# Nanobody design against a Paenibacillus HMA domain-containing protein

A binder at this site must cover nonpolar side chains while compensating polar groups for the water they lose, across a surface of helix, strands and loops. The target is an HMA domain-containing protein from Paenibacillus, and the binder is a 125-residue nanobody.

Target sequence: MEQSQNTVATRFIVEGMHCPKCEAKITEAALQVPGALHVSVDREGKRVTVTHLDESGLAQAIRSRIESLNDGKFTVTGIASGEA

Starting binder: QVQLQESGGGLVQPGGSLRLSCAASGFTINDYVTGWFRQAPGKEREFVAASDASKGRTNYADSVKGRFTISTDNAKNTVYLQMNSLNSGDTAVYYCAAIEISELLKAPRRSFQYWGQGTQVTVSS

A model of the two together, with the target as the first chain:
């Protein structure tokens, strides 16, 4: 049976991703938020894309997890959900 | 043709364990985010767990963390949900679902593409 369960991709513009392990740190943190399904990190482009369930508050929870990493050295300067 | 088939549901006492299986055909689970949702009578379907098998990444609803484990067996093209410490709040029909990772990269809004027919889990004292 086909069912509509909505996901949305949220793109985070993240400053401070200077280390080789930044992708793993950010991925682990984002996946602690219930409903985060897939994470793609483009470190050189300063973009983290998280596909998550389309539920209110998930994008902000993910932002908070990212910004609490690495002694606060990651700064989210942009968030876009559902639109390219 | 794509198909997901759940199995392993049943009646279990509080505190018991059950393992659900979701056999996939027509696609390779390593190319998909696969997951489990559940729906209790009179309630909306809710997220339980998901896995990106290609990277070994998992995600869980808060209500099941520490009690449920999602896993995959690529050789059998099968997704599992190990459910421990079951309680009455876990009573529901459990559905396996899948969404192709390459499709997630193409569009900002998607829905899960494939769904099983569901397997009933009943936790009853």
């Amino acid at each position: 049976m086909e069912q509509s369960q909505n996901t949305v991709a949220t793109r985070f513009i993240v400053e401070g991703m200077h280390c080789p392990k930044c992708e793993a740190k950010i991925t682990e943190a984002a996946l602690q938020v219930p409903g985060a399904l897939h994470v793609s990190v483009d470190r050189e482009g300063k973009r983290v894309t998280v596909t998550h369930l389309d539920e209110s508050g998930l994008a902000q929870a993910i932002r908070s997890r990212i910004e609490s990493l690495n002694d606060g050295k990651f700064t989210v300067t942009g968030i876009a959900s559902g639109e390219a | 043709q794509v198909q997901l088939q759940e199995s392993g549901g049943g009646l279990v006492q509080p505190g018991g364990s059950l393992r659900l299986s979701c056999a996939a055909s027509g696609f390779t689970i390593n190319d998909y985010v696969t997951g489990w949702f559940r729906q209790a009578p009179g309630k909306e379907r809710e997220f339980v767990a998901a896995s990106d098998a290609s990277k070994g990444r998992t995600n869980y609803a808060d209500s099941v963390k520490g009690r449920f484990t999602i896993s995959t067996d690529n050789a059998k093209n099968t997704v599992y949900l190990q459910m421990n410490s079951l309680n009455s709040g876990d009573t529901a029909v459990y559905y396996c679902a899948a969404i192709e990772i390459s499709e997630l990269l193409k569009a900002p809004r998607r829905s899960f593409q494939y769904w099983g027919q569901g397997t009933q889990v009943t936790v009853s004292s």

All structures and binding outcomes here come from computation, not experiment. Numbering is sequential along each chain and follows no antibody scheme. Each variant is made from and compared with the incumbent, the best design so far, which is replaced only when a variant improves on it.

1. Bearing the T58S substitution, the binder is predicted to bind less strongly than the starting design. This CDR2 position only grazes target L31, with or without its methyl group. Binder R57 leaves target T27 and binder S111 gains a hydrogen bond to target N6, but neither change clearly explains the decline.

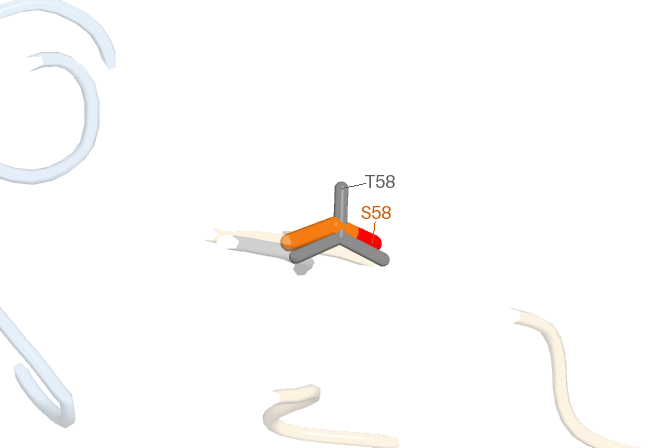
T58S, with the old side chain gray and the new one orange; target residues, otherwise blue, are too distant to appear. The close-ups each come from a single predicted structure, whose polar contacts are dashed; only those that persist from model to model count as bonds in the text.

2. The P108F/Q113N form is expected to grip the target less tightly. In CDR3, F108 keeps the backbone hydrogen bond to target A9 and adds packing against target A9 and A84, while position 113 makes no lasting contact either way. The contacts leave the loss unexplained.

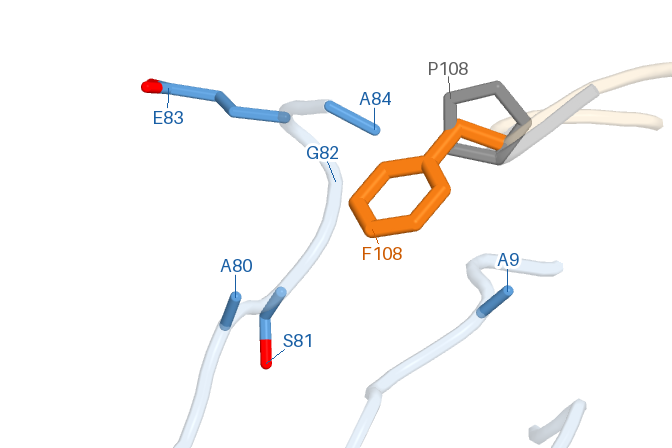
P108F beside target A9 and A80 to A84.

3. All told, the D52N variant binds far more weakly in the model. This CDR2 residue only brushes the target, yet binder F47, R57 and N59 lose packing against target L37, T27 and A36, respectively. The carboxylate may help organize the surrounding binder surface in a way a neutral amide cannot.

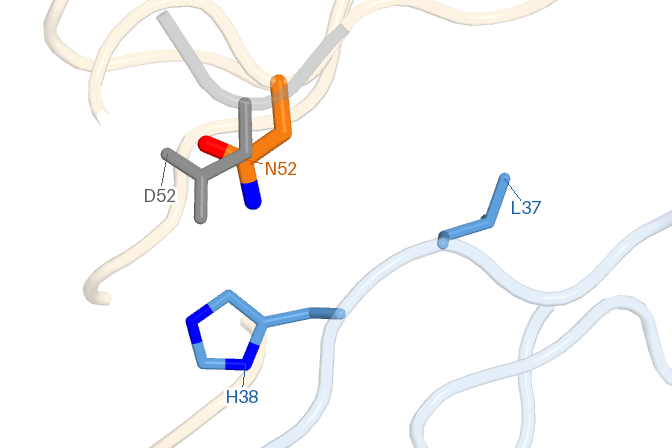
D52N near target L37 and H38.

4. Predicted binding strength for D52E/P108L seems level with the incumbent's. Binder E52 stays marginal to the interface, and L108 retains proline's contacts with target A9, G82 and E83. This fits a preference for negative charge at position 52, although the second substitution clouds the inference.

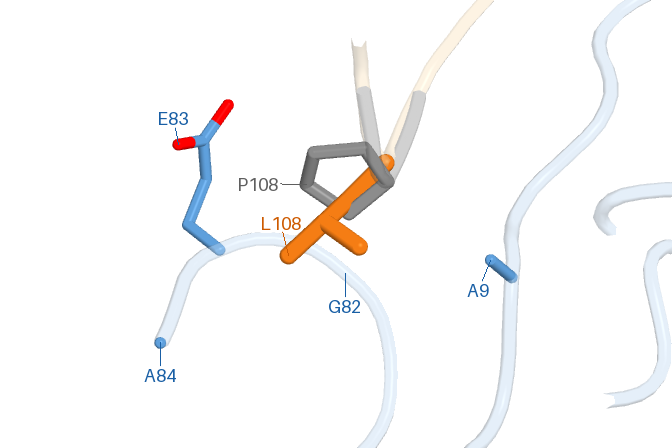
P108L beside target A9, G82, E83 and A84.

5. Bearing N59Y, the binder is predicted to bind far less strongly. In CDR2, N59 hydrogen-bonds to the backbone of target L31, V33, G35 and A36 and nestles against target P34 to A36. Tyrosine gives this up for contact with target L37 in a shifted pose, probably because its ring cannot fit where the small amide sits.

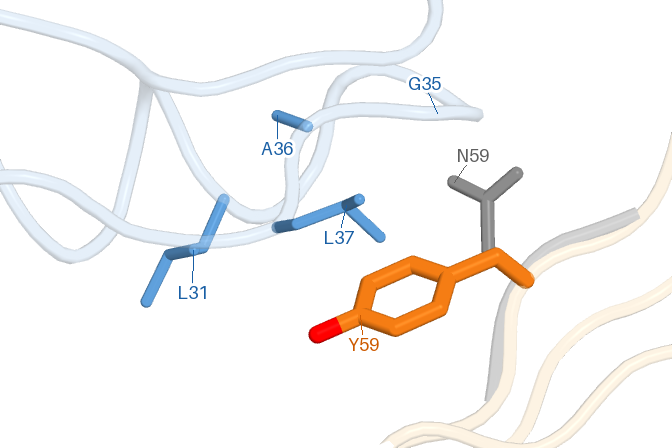
N59Y near target L31, G35, A36 and L37, with the old binder overlaid on the new pose.

6. The R57H form is expected to grip about as tightly as the incumbent. Histidine at this CDR2 position still rests against target L31 but no longer reaches target T27, suggesting that arginine's extra length adds little.

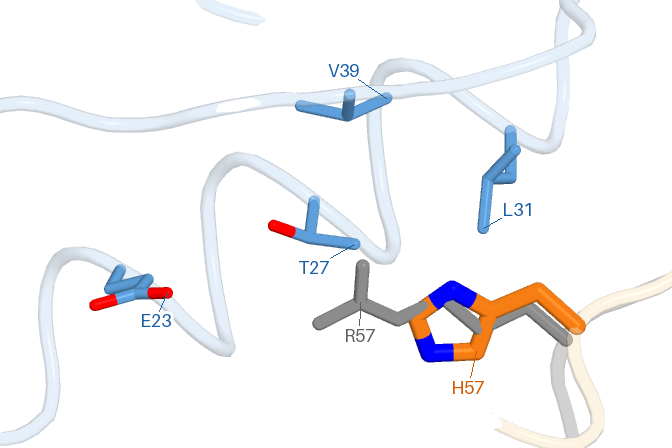
R57H among target E23, T27, L31 and V39.

7. Overall, the S111N/F112W variant shows essentially no change in computed binding. In CDR3, N111 trades packing against target S4 and Q5 for packing and a hydrogen bond with target N6. Binder W112 keeps target T7 and L37 covered and bonds to the target Q5 backbone. Binder K65 loses its bond to the target Q32 backbone, so gains and losses may cancel.

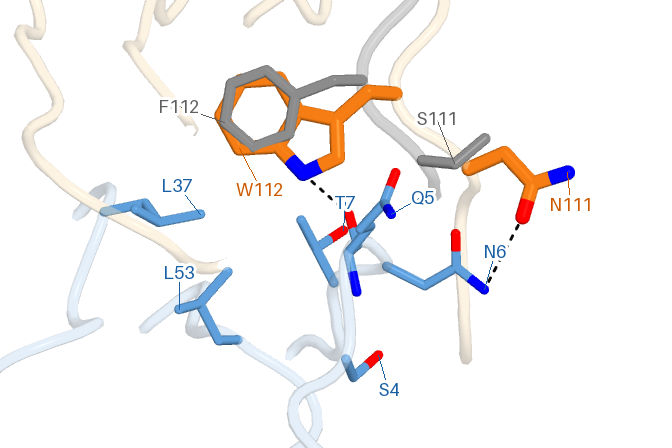
S111N/F112W beside target S4 to T7, L37 and L53.

8. Predicted binding for R57Y/N59F seems far weaker than the incumbent's. The model cannot place this binder reliably, so its contacts are unknown. Removing the N59 amide is a plausible cause, given N59Y, but R57Y may contribute.

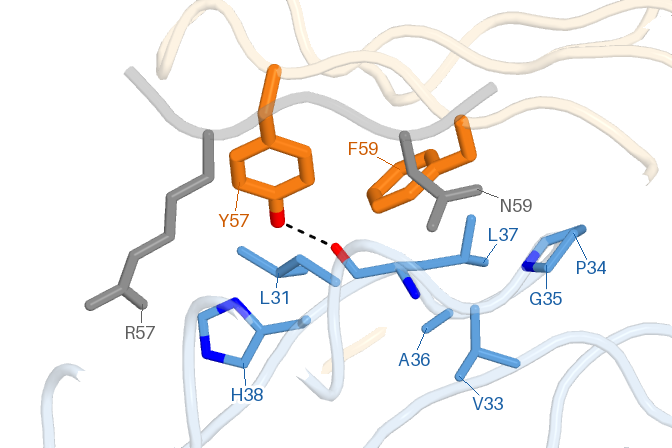
R57Y/N59F with target L31 and V33 to H38.

9. Bearing I101Q/S111T, the binder is predicted to bind much less strongly. In CDR3, I101 lies against target H38, whereas the polar Q101 finds no stable partner. Binder position 111 moves from target S4 and Q5 to N6. Lost nonpolar packing may matter, but the two effects cannot be separated.

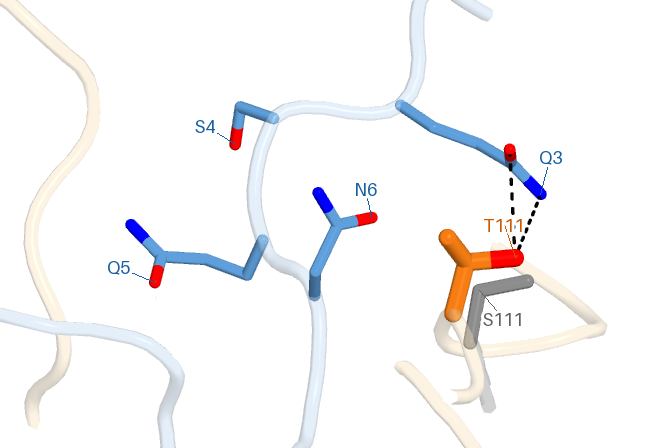
S111T beside target Q3 to N6.

10. The N59Q form grips far less tightly in the model, and no dependable binding arrangement emerges. Glutamine keeps the amide but adds a methylene, which suggests that the target backbone needs this group at a particular distance.

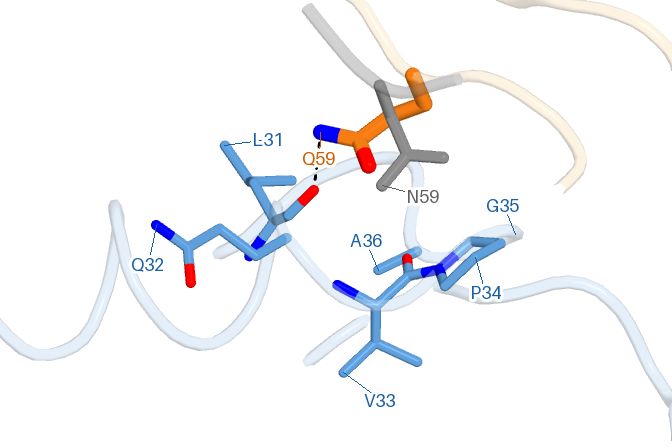
N59Q with target L31 to A36.

11. All told, N59D is predicted to bind far more weakly. The binder adopts a different pose, with D59 touching target V33 and forming a salt bridge to target R65. Aspartate matches asparagine in size, but its carboxylate cannot donate hydrogen bonds to backbone carbonyls, a likely reason for abandoning the original contacts.

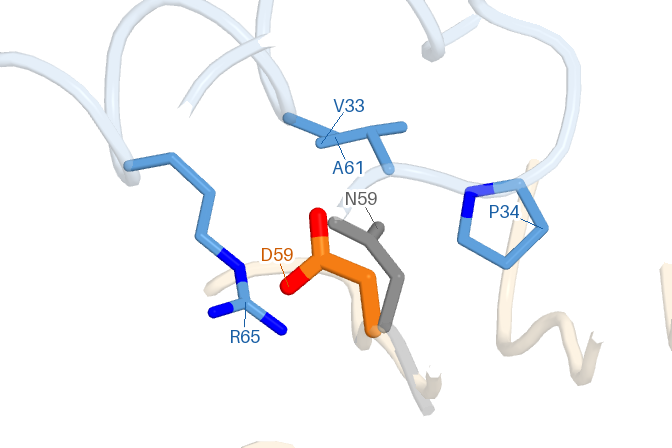
N59D near target V33, P34, A61 and R65, with the old binder overlaid on the new pose.

12. Computed binding strength for N59L seems far below the incumbent's, with no trustworthy pose. Leucine roughly resembles asparagine in shape but has no polar side-chain atoms, so filling the space appears insufficient.

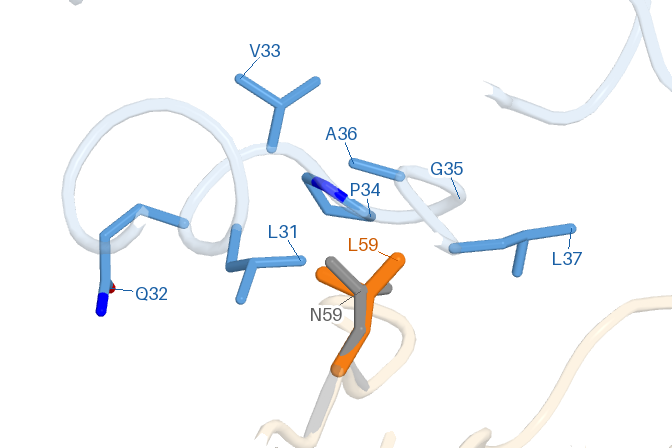
N59L overlaid on the earlier design's pose, beside target L31 to L37.

13. Bearing V33I/L104I, the binder is predicted to bind more strongly, and it becomes the incumbent. In CDR1, I33 still only skims target L37 and H38; in CDR3, I104 meets target H38 and T51 as leucine does. Binder S111 gains a hydrogen bond to target N6 and binder F112 gains packing against target Q5, while binder I101 leaves target H38. The altered aliphatic shapes may help seat CDR3, though neither substitution can be credited alone.

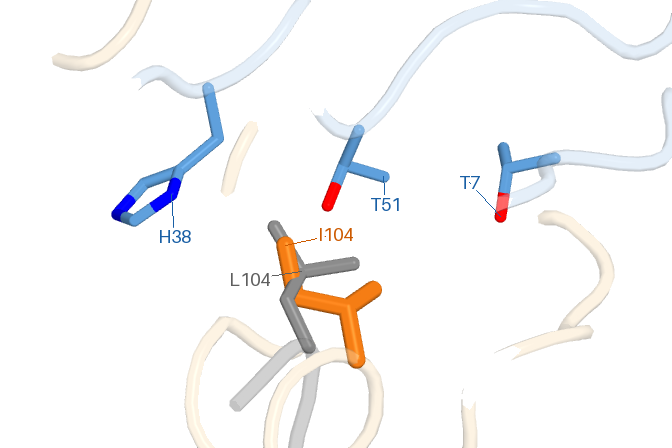
L104I beside target T7, H38 and T51.

14. The R109G/F112L form is expected to grip far less tightly than the new incumbent, and its placement is uncertain. Glycine removes a CDR3 side chain that forms a salt bridge with target D54 and lies against target V8 and G82. Leucine replaces the aromatic residue covering target Q5, T7 and L37. Either loss, or glycine's flexibility, could be responsible.

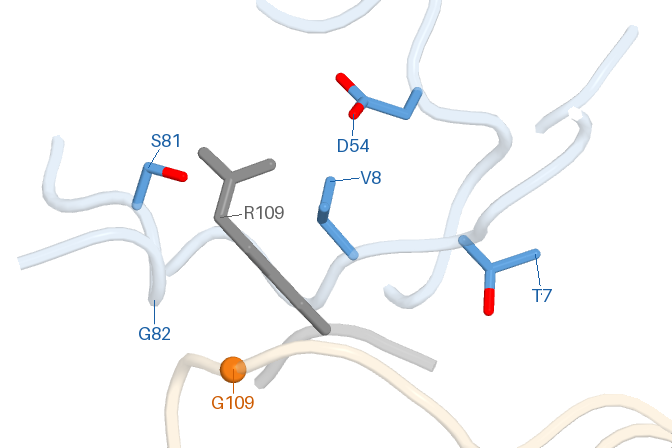
R109G with target T7, V8, D54, S81 and G82.

15. Taken together, R57I/P108H gives far weaker predicted binding and no reliable complex. In the incumbent, R57 touches target T27 and L31 and bonds to the target V39 backbone, while binder P108 sits against target G82 to A84. Both positions tolerate some other replacements, so these particular side chains, singly or together, may fit poorly.

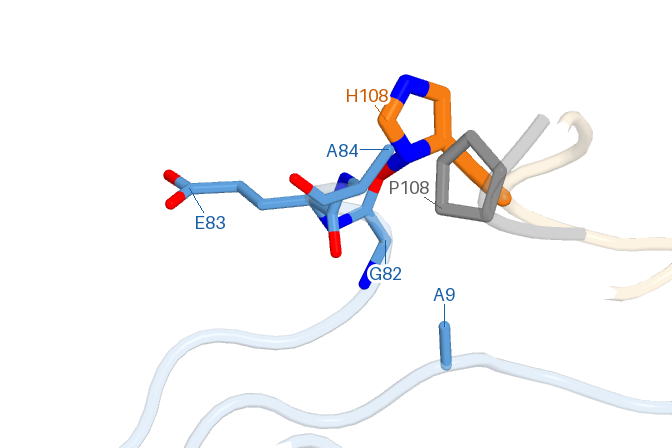
P108H with target A9, G82, E83 and A84.

16. Modelled binding strength for A50W/N59M seems far lower than the incumbent's, and the pose is unresolved. Methionine lacks the amide of binder N59. Tryptophan may also crowd CDR2 position 50, where alanine lies just within reach of target L37, but its effect is not isolated.

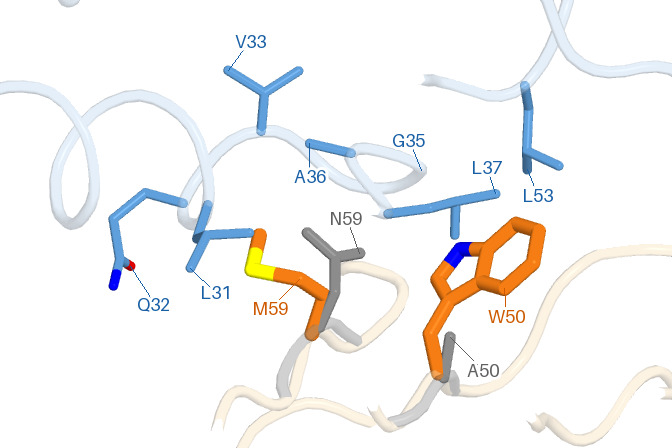
A50W/N59M overlaid on the earlier design's pose, near target L31, G35, A36, L37 and L53.

17. Bearing R110V, the binder is predicted to bind more strongly, and it becomes the incumbent. This CDR3 position hydrogen-bonds to target T7 through its backbone, so valine preserves the bonds. Its beta-branched side chain may favor the extended shape needed to pair with a strand. Binder I33 also settles against target L37.

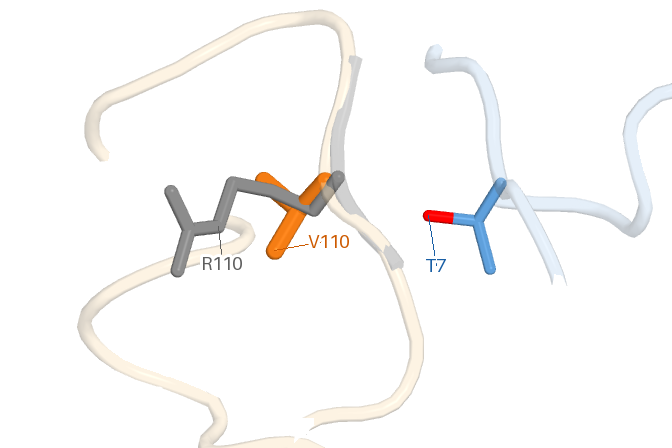
R110V beside target T7.

18. The N59Q form of this incumbent is expected to grip far less tightly. Binder Q59 still bonds to the backbone of target L31, V33 and A36, but loses the bond to G35 and packing against P34 and G35. Binder I33 leaves target H38, and binder R45 and R57 lose hydrogen bonds to target Q3 and V39, respectively. The longer side chain apparently disturbs the wider fit.

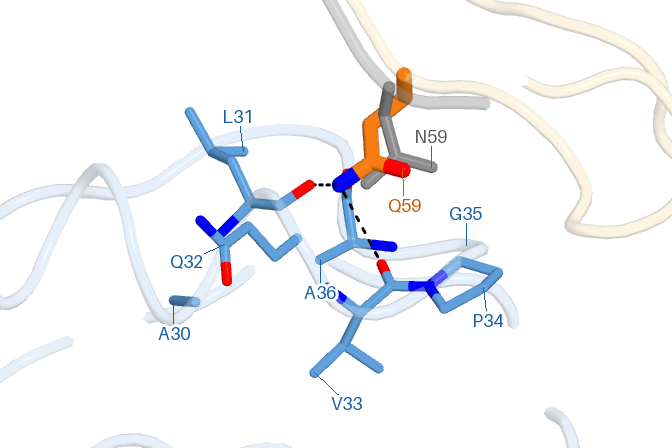
N59Q beside target A30 to A36.

The best design carries V33I/L104I/R110V and is predicted to bind far more strongly than the starting binder, with a confidently modelled interface.

Final binder: QVQLQESGGGLVQPGGSLRLSCAASGFTINDYITGWFRQAPGKEREFVAASDASKGRTNYADSVKGRFTISTDNAKNTVYLQMNSLNSGDTAVYYCAAIEISEILKAPRVSFQYWGQGTQVTVSS

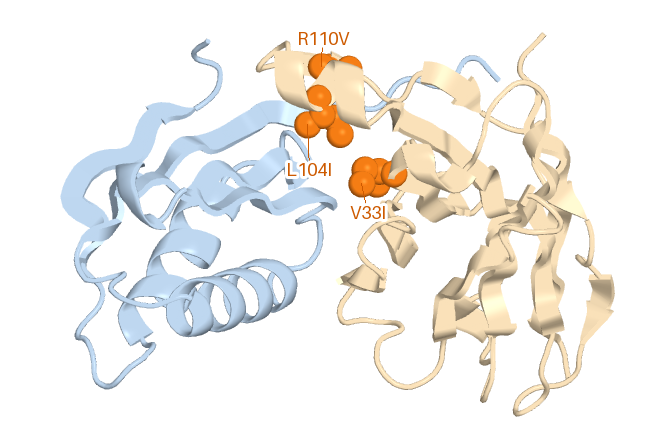
The whole final complex, with the target pale blue, the binder pale orange and the V33I/L104I/R110V side chains as orange spheres.

The predictions favor, above all, asparagine at binder position 59, where a short, neutral amide meets the target backbone between L31 and A36. They also favor a CDR3 whose backbone pairs with target A9, T7 and Q5 through binder P108, V110 and F112, with valine preferred to arginine at 110. The best design keeps arginine at 109 facing target D54 and an aromatic ring at 112, though their separate contributions are untested. Isoleucines at binder 33 and 104, favored as a pair, cover target L37, H38 and T51, while framework F37 and F47 cover target L53.

The predictions argue against longer, aromatic, aliphatic or acidic replacements for binder N59, and against neutralizing binder D52. Paired changes that place a large ring at 50 or 108, or glutamine at 101, also warrant caution, although their partner substitutions may share the blame.